# Designing a minibinder for a Chitinophagaceae nicotinate-nucleotide adenylyltransferase

How can a small protein grip a surface where oily and charged side chains lie side by side? Covering nonpolar groups is favorable, but stripping water from a charge is costly unless a partner replaces it. The target, nicotinate-nucleotide adenylyltransferase from Chitinophagaceae, poses this problem at a site made largely of β-strands. All structures here are computed, and so is every verdict on whether a mutation strengthens binding, weakens it or leaves it alone.

Target sequence: MKKNISLTFSALLLFSGLSAFSQQVLPTVTITAGNYKYLGAASGADDAAPVQRLQRTAAAYDVKSSDYYEEDYENYFISFYLPAGRVLACYDNAGKILYTVERYEDVVLPAVVSKAVAERYPNWGITKDVYLVNYKEGSGQVGKKYKLVLQNGDKRIRIVTNEQGEIL

Starting binder, 87 residues: MSEEASEKVREVFDELREKKNDPDHEDPIEVEADLSPEEADEFLRLFAEDQASEFDDEVTVRGEGPGFELDNGRASLPNSENIPLDE

Predicted starting complex, target first:
């Protein structure tokens, strides 16, 4: 018996493993046209990973497939959360997001925000950030702001910026 | 607030504004109110419009009854669910 038989058999198992790995695709996430509108308004390319993950989860959530779904409700209130933040989303009975209330704490700031703060407050360090997002379907507007705590020695101040780093 | 807001929801917003204007207020700002499901939806819808411009703190609305509660971004209603994600 040649010693190479075990290597050939192992290669076949690797093919099966590679096939299983390439077939190890998470279920396709379907986002409705309405919930793409939510993501287009609420998301930003430079947003922190927890922000992106929570928003995408809310956009992809299928309220009709939940165990508690009942046809008599017109609206459903679903919160999604991680240690770094949460999204409270109101869905209609077709699964469209009607509005959100979102709060994220101590997430990585977009460079445009951190740069603007450093320019305006050059000797201050940011010790806390809170990112707030509000979305309402149909209004065409989304509220976004960063609430920041700055510290310089014993002095503390609170400032607010928008998502472009304009100090409000 | 809109003149169209229900009286109870308007009272909740009035109390939130009063507490926000207290220079010693802490996060979260708490209001006690027993909101019906319809009033809770009205409150949350209006709050989502105004949060970025008016309220920069976390808000808690809590009643004594089994009705609506908003606490730490989690809503408690018959038609609600709170879903933790994996880290």
């Amino acid at each position: 018996m040649k010693k190479n038989i075990s290597l050939t058999f192992s290669a076949l198992l690797l093919f099966s493993g590679l096939s299983a790995f390439s077939q190890q695709v998470l279920p396709t996430v379907t986002i409705t046209a309405g919930n793409y509108k939510y993501l287009g308004a609420a998301s930003g390319a430079d947003d922190a990973a927890p922000v992106q993950r929570l928003q995408r989860t809310a956009a992809a959530y299928d309220v009709k497939s939940s165990d508690y779904y009942e046809e008599d409700y017109e609206n459903y209130f679903i919160s999604f959360y991680l240690p770094a933040g949460r999204v409270l989303a109101c869905y209609d009975n077709a699964g469209k997001i009607l509005y959100t209330v979102e709060r994220y704490e101590d997430v990585v700031l977009p460079a445009v925000v951190s740069k603007a703060v450093a320019e305006r407050y050059p000797n201050w360090g940011i010790t806390k950030d809170v990112y707030l997002v509000n979305y309402k379907e149909g209004s065409g507007q989304v509220g976004k702001k960063y609430k920041l705590v700055l510290q310089n020695g014993d002095k503390r101040i609170r400032i607010v910026t928008n998502e472009q780093g304009e100090i409000l | 607030m809109s003149e169209e807001a229900s009286e109870k929801v308007r009272e909740v917003f009035d109390e939130l504004r009063e507490k926000k204007n207290d220079p010693d207020h802490e996060d979260p700002i708490e209001v006690e109110a027993d909101l019906s499901p319809e009033e809770a939806d009205e409150f949350l819808r209006l709050f989502a419009e105004d949060q970025a411009s008016e309220f920069d703190d976390e808000v808690t609305v809590r009643g004594e009854g089994p009705g609506f509660e908003l606490d730490n971004g989690r809503a408690s209603l018959p038609n609600s669910e709170n879903i933790p994600l994996d880290e």

Mutations are always in the binder. Each mutant is made from, and compared with, the parent sequence, meaning the best design so far.

1. What does Ala48→Tyr do, given that this alanine in helix 2 rests against the target's Tyr99? It is expected to reduce affinity, and the parent sequence stays. The mutant cannot be placed reliably on the target, so its contacts are unknown. A large, rigid ring with a polar tip may fit this space poorly.

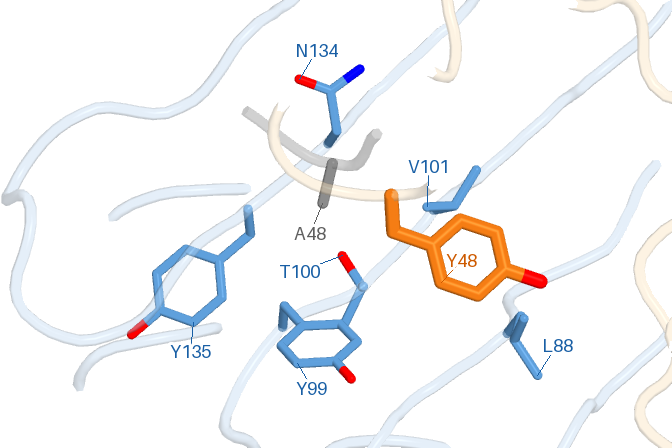
Ala48→Tyr, with the old side chain gray, the new one orange, and target residues Leu88, Tyr99, Val101 and Asn134 among those in blue. Dashes in these pictures mark polar contacts in a single prediction; the text goes by what most predictions agree on, which may be fewer bonds.

2. The binder's loop residue Glu58 forms a salt bridge with target Arg86, lies against target Arg103 and sits near the like charge of target Glu105. How does Glu58→Ile fare? The predicted loss is large, and the mutation is dropped. No dependable complex emerges, but giving up the salt bridge probably costs more than removing the repulsion saves.

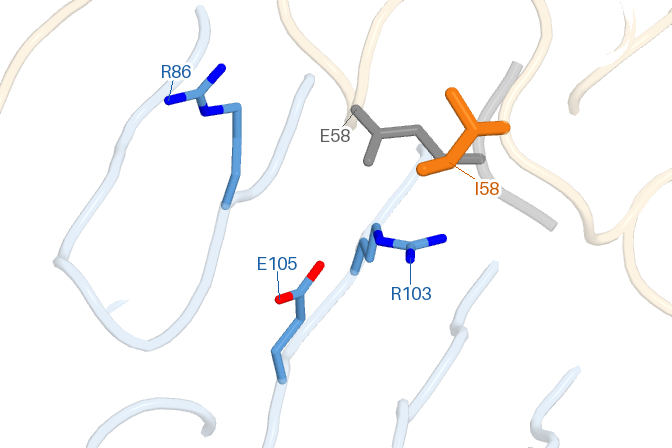
Glu58→Ile beside target Arg86, Arg103 and Glu105.

3. What follows from combining Leu44→Pro and Ala52→Leu in helix 2? The original leucine touches target Phe77, Leu88 and Tyr99, while the alanine meets target Gly143 and Lys145, hydrogen-bonding to the lysine through its backbone. The pair is expected to reduce affinity sharply and is discarded. The binding mode becomes uncertain. Proline could disrupt the helix and leucine could crowd its neighbors, but their effects cannot be separated.

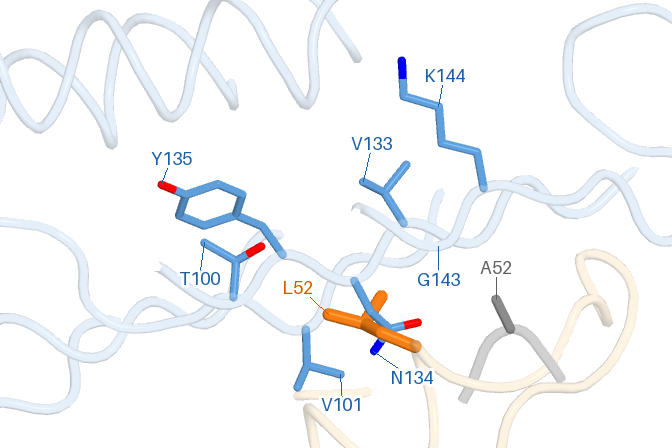
Ala52→Leu laid onto the parent's pose, near target Val101, Asn134, Tyr135 and Gly143.

4. In the binder's loop, Asp71 has no lasting target contact, and Ala75 touches target Leu88. What comes of Asp71→Val with Ala75→Pro? The result is a predicted gain, and both mutations enter the parent sequence. The valine also lacks a steady partner, the proline keeps the Leu88 contact, and binder Asp41 loses its backbone hydrogen bond to target Tyr99. These contacts do not explain the gain. Proline may stiffen the loop in a useful shape, though neither mutation is tested alone.

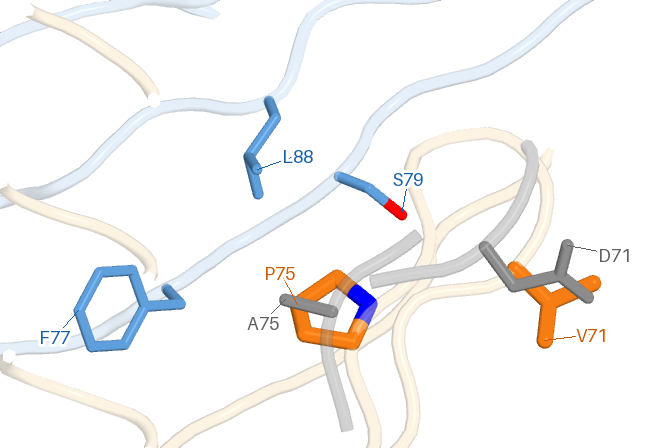
Ala75→Pro and Asp71→Val with target Phe77, Ser79 and Leu88.

5. How does Arg45→Phe together with Asn79→Gln affect the design? The arginine, in helix 2, contacts target Tyr99 and makes a backbone hydrogen bond to it. The loop asparagine lies against target Tyr73 and Phe77 and hydrogen-bonds to the target backbone at Asn75 and Phe77. A large predicted loss rules the pair out. There is no trustworthy model of its interface. The longer glutamine might misplace its amide, but the phenylalanine could equally be responsible.

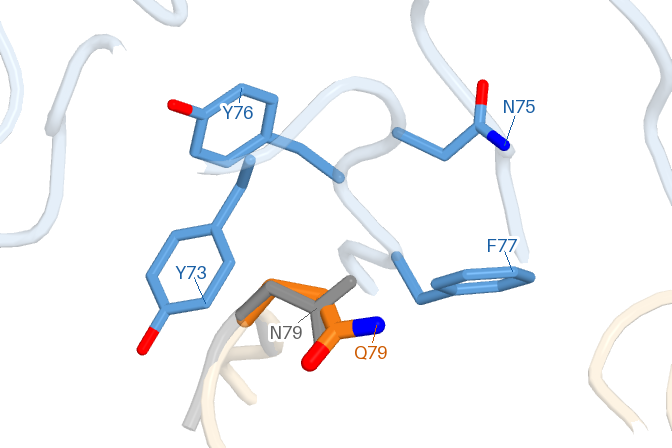
Asn79→Gln with target Tyr73, Asn75, Tyr76 and Phe77.

6. Asp41 in the binder's helix 2 touches target Phe77. What is the effect of Asp41→Met? Affinity is expected to fall, so aspartate stays. Methionine reaches target Phe77, Leu88, Cys90, Tyr99, Thr100 and Val101, and the binder shifts. Its Pro37 and Glu38 find partners, including a salt bridge from the glutamate to target Lys136, but its Leu44, Arg45 and Phe47 lose their packing against target Phe77, Tyr99 and Val101, respectively. The new contacts apparently fail to repay the displacement of the helix.

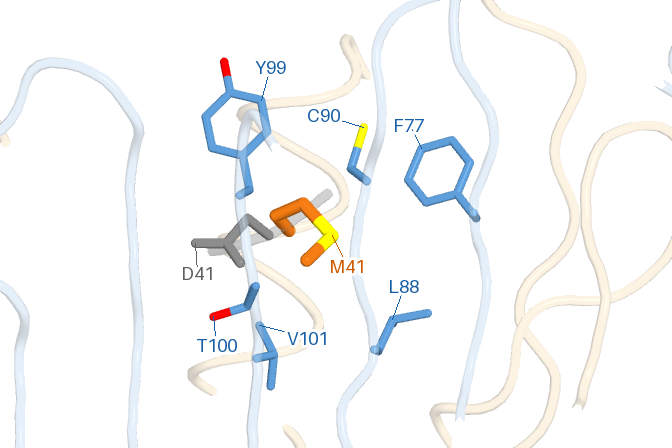
Asp41→Met, with the parent laid onto the mutant's pose, near target Phe77, Leu88, Cys90 and Tyr99.

7. What does Glu58→Ile do in the present parent sequence, where the glutamate forms salt bridges with target Arg86 and Arg103 and remains near target Glu105? It again brings a large predicted loss and is set aside. With no settled binding geometry to inspect, the likeliest reading is that a nonpolar side chain makes a poor partner for these arginines.

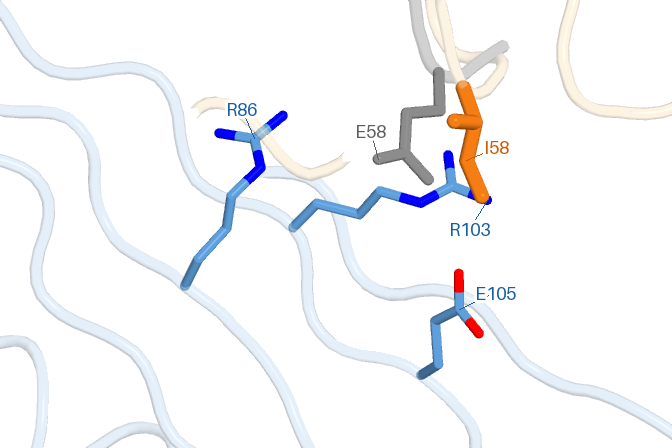
Glu58→Ile among target Arg86, Arg103 and Glu105.

8. Near the binder's C-terminus, Leu85 nestles among target Arg53, Leu54, Thr57, Phe80 and Leu82, and its backbone pairs with that of target Tyr81. What happens with Leu85→Lys? It is expected to reduce affinity greatly, and leucine is retained. The mutant's position is unresolved. Lysine would presumably bury a charge in a largely nonpolar pocket, next to an already positive arginine.

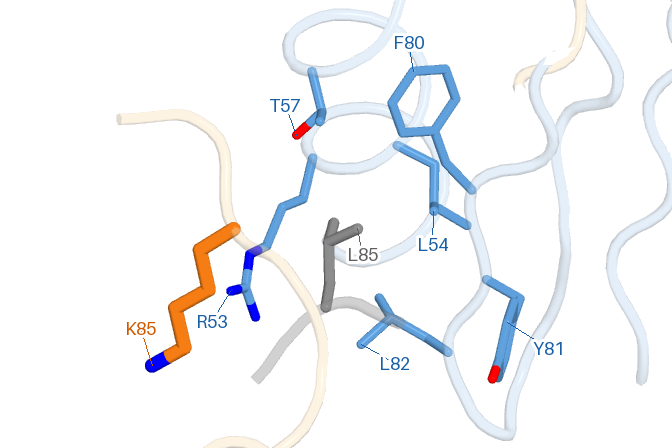
Leu85→Lys laid onto the parent's pose, with target Arg53, Leu54, Thr57, Phe80 and Leu82.

9. What if Glu58→Asp shortens the acid that bridges target Arg86 and Arg103 beside target Glu105? This is expected to enhance affinity, and Asp58 joins the parent sequence. It keeps the Arg86 salt bridge and still lies against Arg103, though without that ion pair, and it is no longer close to Glu105. The shorter side chain seems to preserve the useful attraction while easing repulsion, whereas isoleucine abandons both.

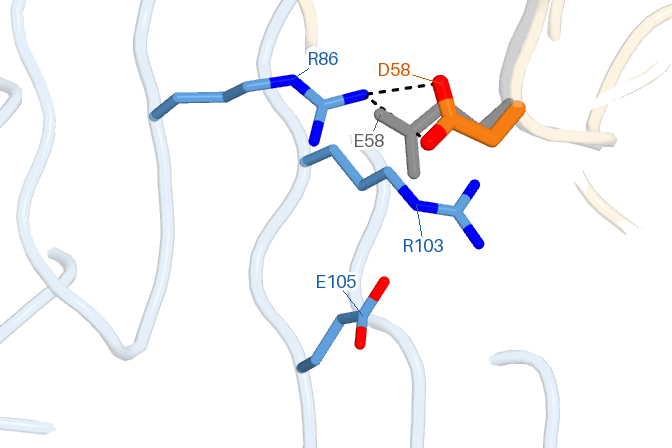
Glu58→Asp with target Arg86, Arg103 and Glu105.

10. Binder Ala48 touches target Tyr99 and makes a backbone hydrogen bond to target Asn134, while the binder's loop residue Arg74 leans on target Tyr81. How do Ala48→Leu and Arg74→Phe perform together? They produce a steep predicted loss, leaving the parent sequence unchanged. No convincing arrangement of the complex is found, and this mutant alone cannot show which mutation does the damage.

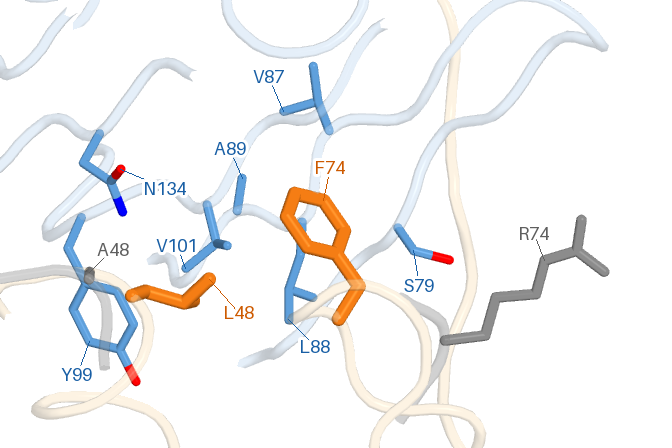
Ala48→Leu and Arg74→Phe laid onto the parent's pose, with target Ser79, Leu88, Tyr99 and Asn134.

11. What does Asn82→Asp do in the binder's strand 3, where the asparagine hydrogen-bonds to target Ser79? Despite the similar shape, the predicted loss is large, so asparagine remains. Aspartate only grazes target Ser79 and Tyr81, and binder Asp56 loses its packing and backbone hydrogen bond with target Lys147. An amide can donate a hydrogen bond and a carboxylate cannot, which may matter here, as may the cost of desolvating a charge.

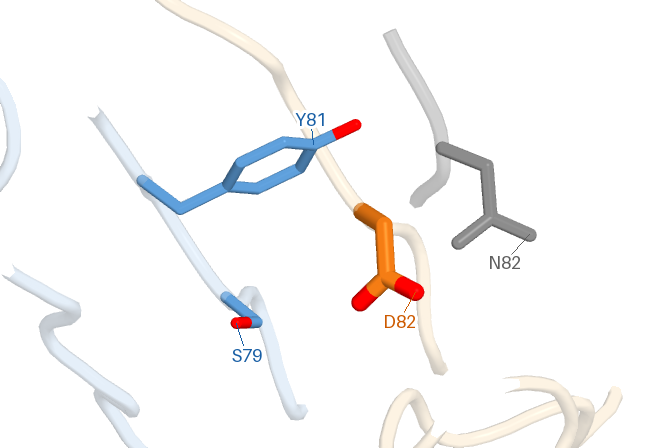
Asn82→Asp, with the parent laid onto the mutant's pose, beside target Ser79 and Tyr81.

12. The binder's loop residue Asp57 forms a salt bridge with target Lys147. What does neutralizing it by Asp57→Asn do? Predicted affinity is essentially unchanged, and the parent sequence is kept. Asparagine loses the bridge and merely brushes target Arg103, while binder Asp58 comes close to target Glu105. This ion pair probably contributes little, perhaps because other binder acids lie nearby.

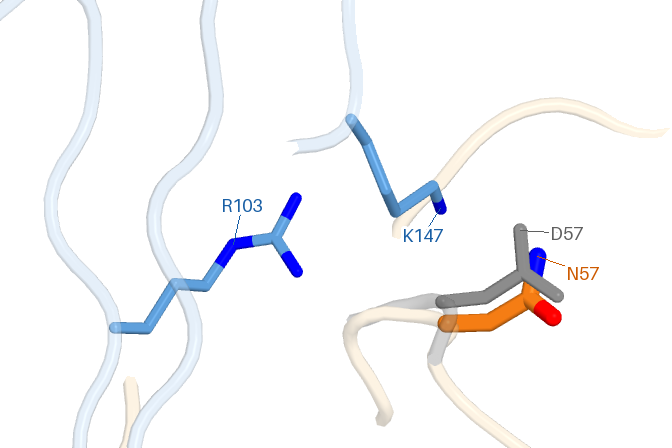
Asp57→Asn with target Arg103 and Lys147.

13. What results from Phe47→Ile plus Gln51→Met in helix 2? The phenylalanine rests on target Val101, and the glutamine skims target Val101, Glu102, Leu132 and Lys145. The answer is a predicted loss, and neither is adopted. Neither new side chain holds a steady contact. The binder shifts, breaking its Asp27 salt bridge to target Arg103, loosening its Asp56 from target Lys147 and bringing its Arg45 near the like charge of target Lys136. Either mutation might unseat the helix.

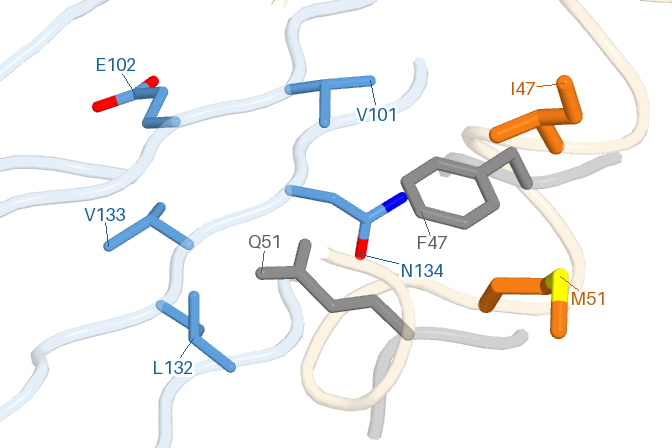
Gln51→Met and Phe47→Ile with target Val101, Glu102, Leu132 and Asn134.

14. How does Arg74→Pro, made alone, affect the loop where the arginine lies against target Tyr81? A severe loss is predicted, and arginine stays. The modelling yields no clear placement for this mutant. Proline lacks the reach and charge with which arginine can cover an aromatic ring, and it may also distort the backbone.

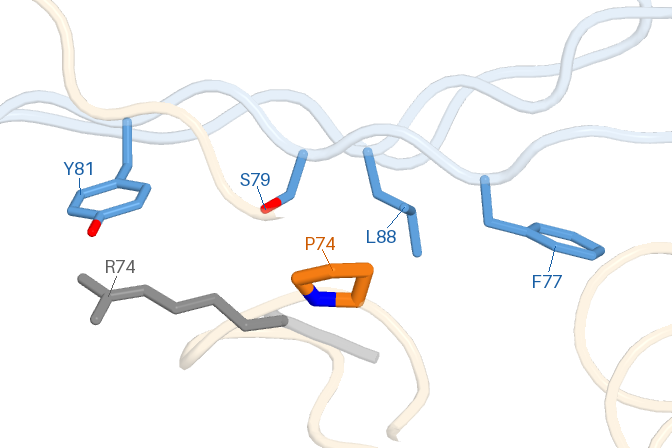
Arg74→Pro laid onto the parent's pose, with target Phe77, Ser79, Tyr81 and Leu88.

15. What does Ala48→Leu do by itself, replacing the alanine that contacts target Tyr99 and Asn134? It gives a predicted gain and becomes part of the parent sequence. Leucine spreads over target Leu88, Ala89, Cys90, Tyr99 and Val101. Binder Asp27 and Asp50 gain salt bridges to target Lys147 and Lys136, respectively, although binder Asp56 loses its bridge to Lys147, and binder Glu49 replaces Arg45 in packing against target Tyr99. Leucine likely fills a nonpolar patch that alanine underfills and tyrosine fits badly. This also implicates Arg74→Phe, alone or in combination, in mutant 10.

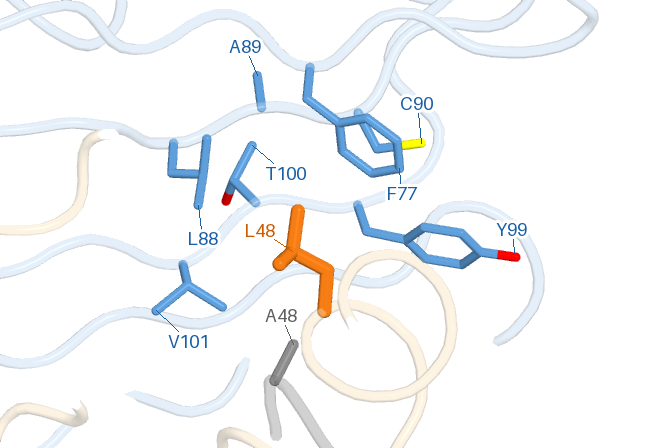
Ala48→Leu with target Leu88, Ala89, Cys90, Tyr99 and Val101.

16. One helical turn away, binder Leu44 touches target Phe77. What is the consequence of Leu44→Tyr? It is expected to reduce affinity substantially and is not carried forward. The complex is too uncertain for its contacts to be read. There may be too little room for a phenol ring between the helix and the target's sheet.

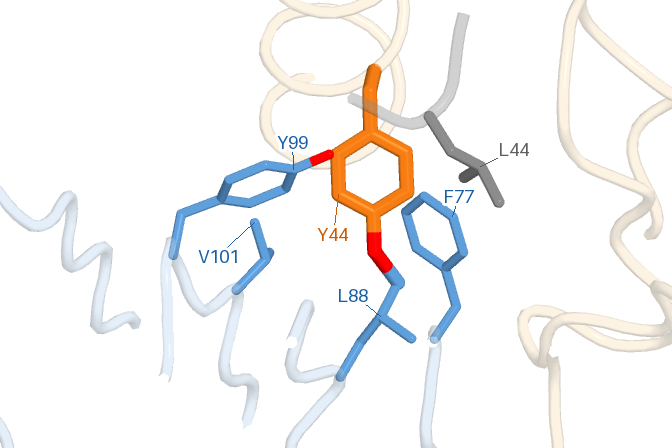
Leu44→Tyr with target Phe77, Leu88, Tyr99 and Val101.

17. What does Glu81→Asp do in strand 3, where the glutamate hydrogen-bonds to target Tyr61 and pairs its backbone with target Phe77 and Ser79? The prediction is no appreciable change, so the parent sequence stands. Aspartate trades Tyr61 for contact with target Tyr68 and keeps the backbone pairing. Binder Gly73 gains a backbone hydrogen bond to target Ser79 as binder Asn82 loses its bond there, and some packing elsewhere lapses. The backbone probably matters more here than the acid's length.

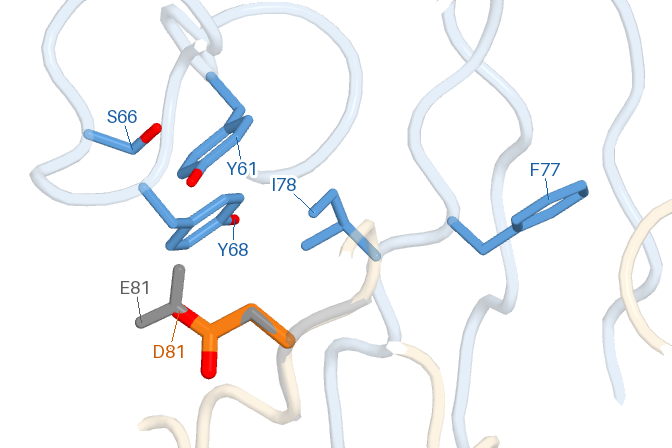
Glu81→Asp with target Tyr61, Ser66, Tyr68 and Phe77.

18. The binder's loop residues Asn72 and Asp86 make backbone hydrogen bonds to target Arg86 and Arg53, respectively. How does Asn72→Phe with Asp86→Glu turn out? The predicted loss is large, and both are rejected. Glutamate keeps the Arg53 bond, while phenylalanine gives up Arg86 and settles on target Val101. Binder Leu48 moves from target Ala89 and Cys90 toward target Phe77, which binder Leu77 releases. The new ring may disturb the neighboring packing, though its effect is not isolated.

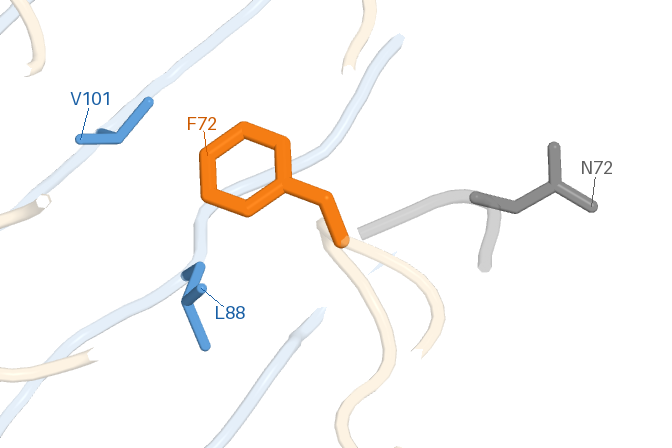
Asn72→Phe, with the parent laid onto the mutant's pose, near target Leu88 and Val101.

The best design overall is mutant 15, carrying Ala48→Leu, Glu58→Asp, Asp71→Val and Ala75→Pro. It shows a large predicted gain over the start, and its interface is modelled with confidence.

Final sequence: MSEEASEKVREVFDELREKKNDPDHEDPIEVEADLSPEEADEFLRLFLEDQASEFDDDVTVRGEGPGFELVNGRPSLPNSENIPLDE

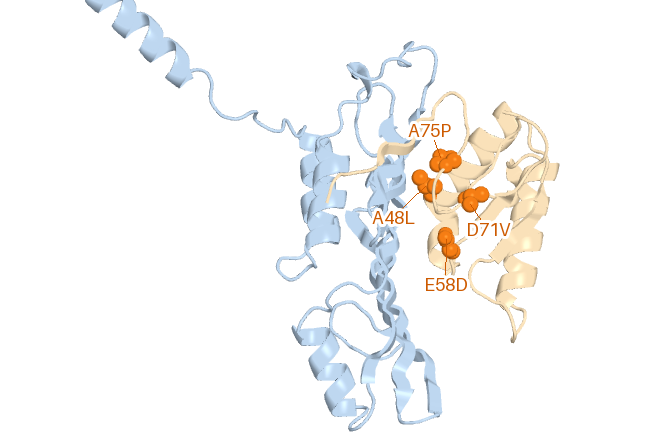
The whole final complex, with the target pale blue, the binder pale orange and the side chains that differ from the start as orange spheres.

What, then, does this target want? The predictions favor nonpolar side chains of moderate size: binder Leu48 on the patch around target Leu88, Tyr99 and Val101, binder Leu44 against target Phe77, and binder Leu85 in the pocket by target Leu54 and Phe80. They also favor a binder segment from Asn79 to Leu85 that pairs its backbone with the target's strand, with a neutral amide at position 82. In the preceding loop, they favor keeping Arg74 on target Tyr81 and taking Val71 and Pro75 together.

Around this core, the models place acids opposite the target's arginines and lysines, notably a short aspartate at binder position 58 facing target Arg86. Binder positions 57 and 81 tolerate conservative changes. The predictions disfavor tyrosine at binder positions 44 and 48, a nonpolar replacement at 58, an acid at 82 and a positive charge at 85, as well as added contacts that pull helix 2 out of place.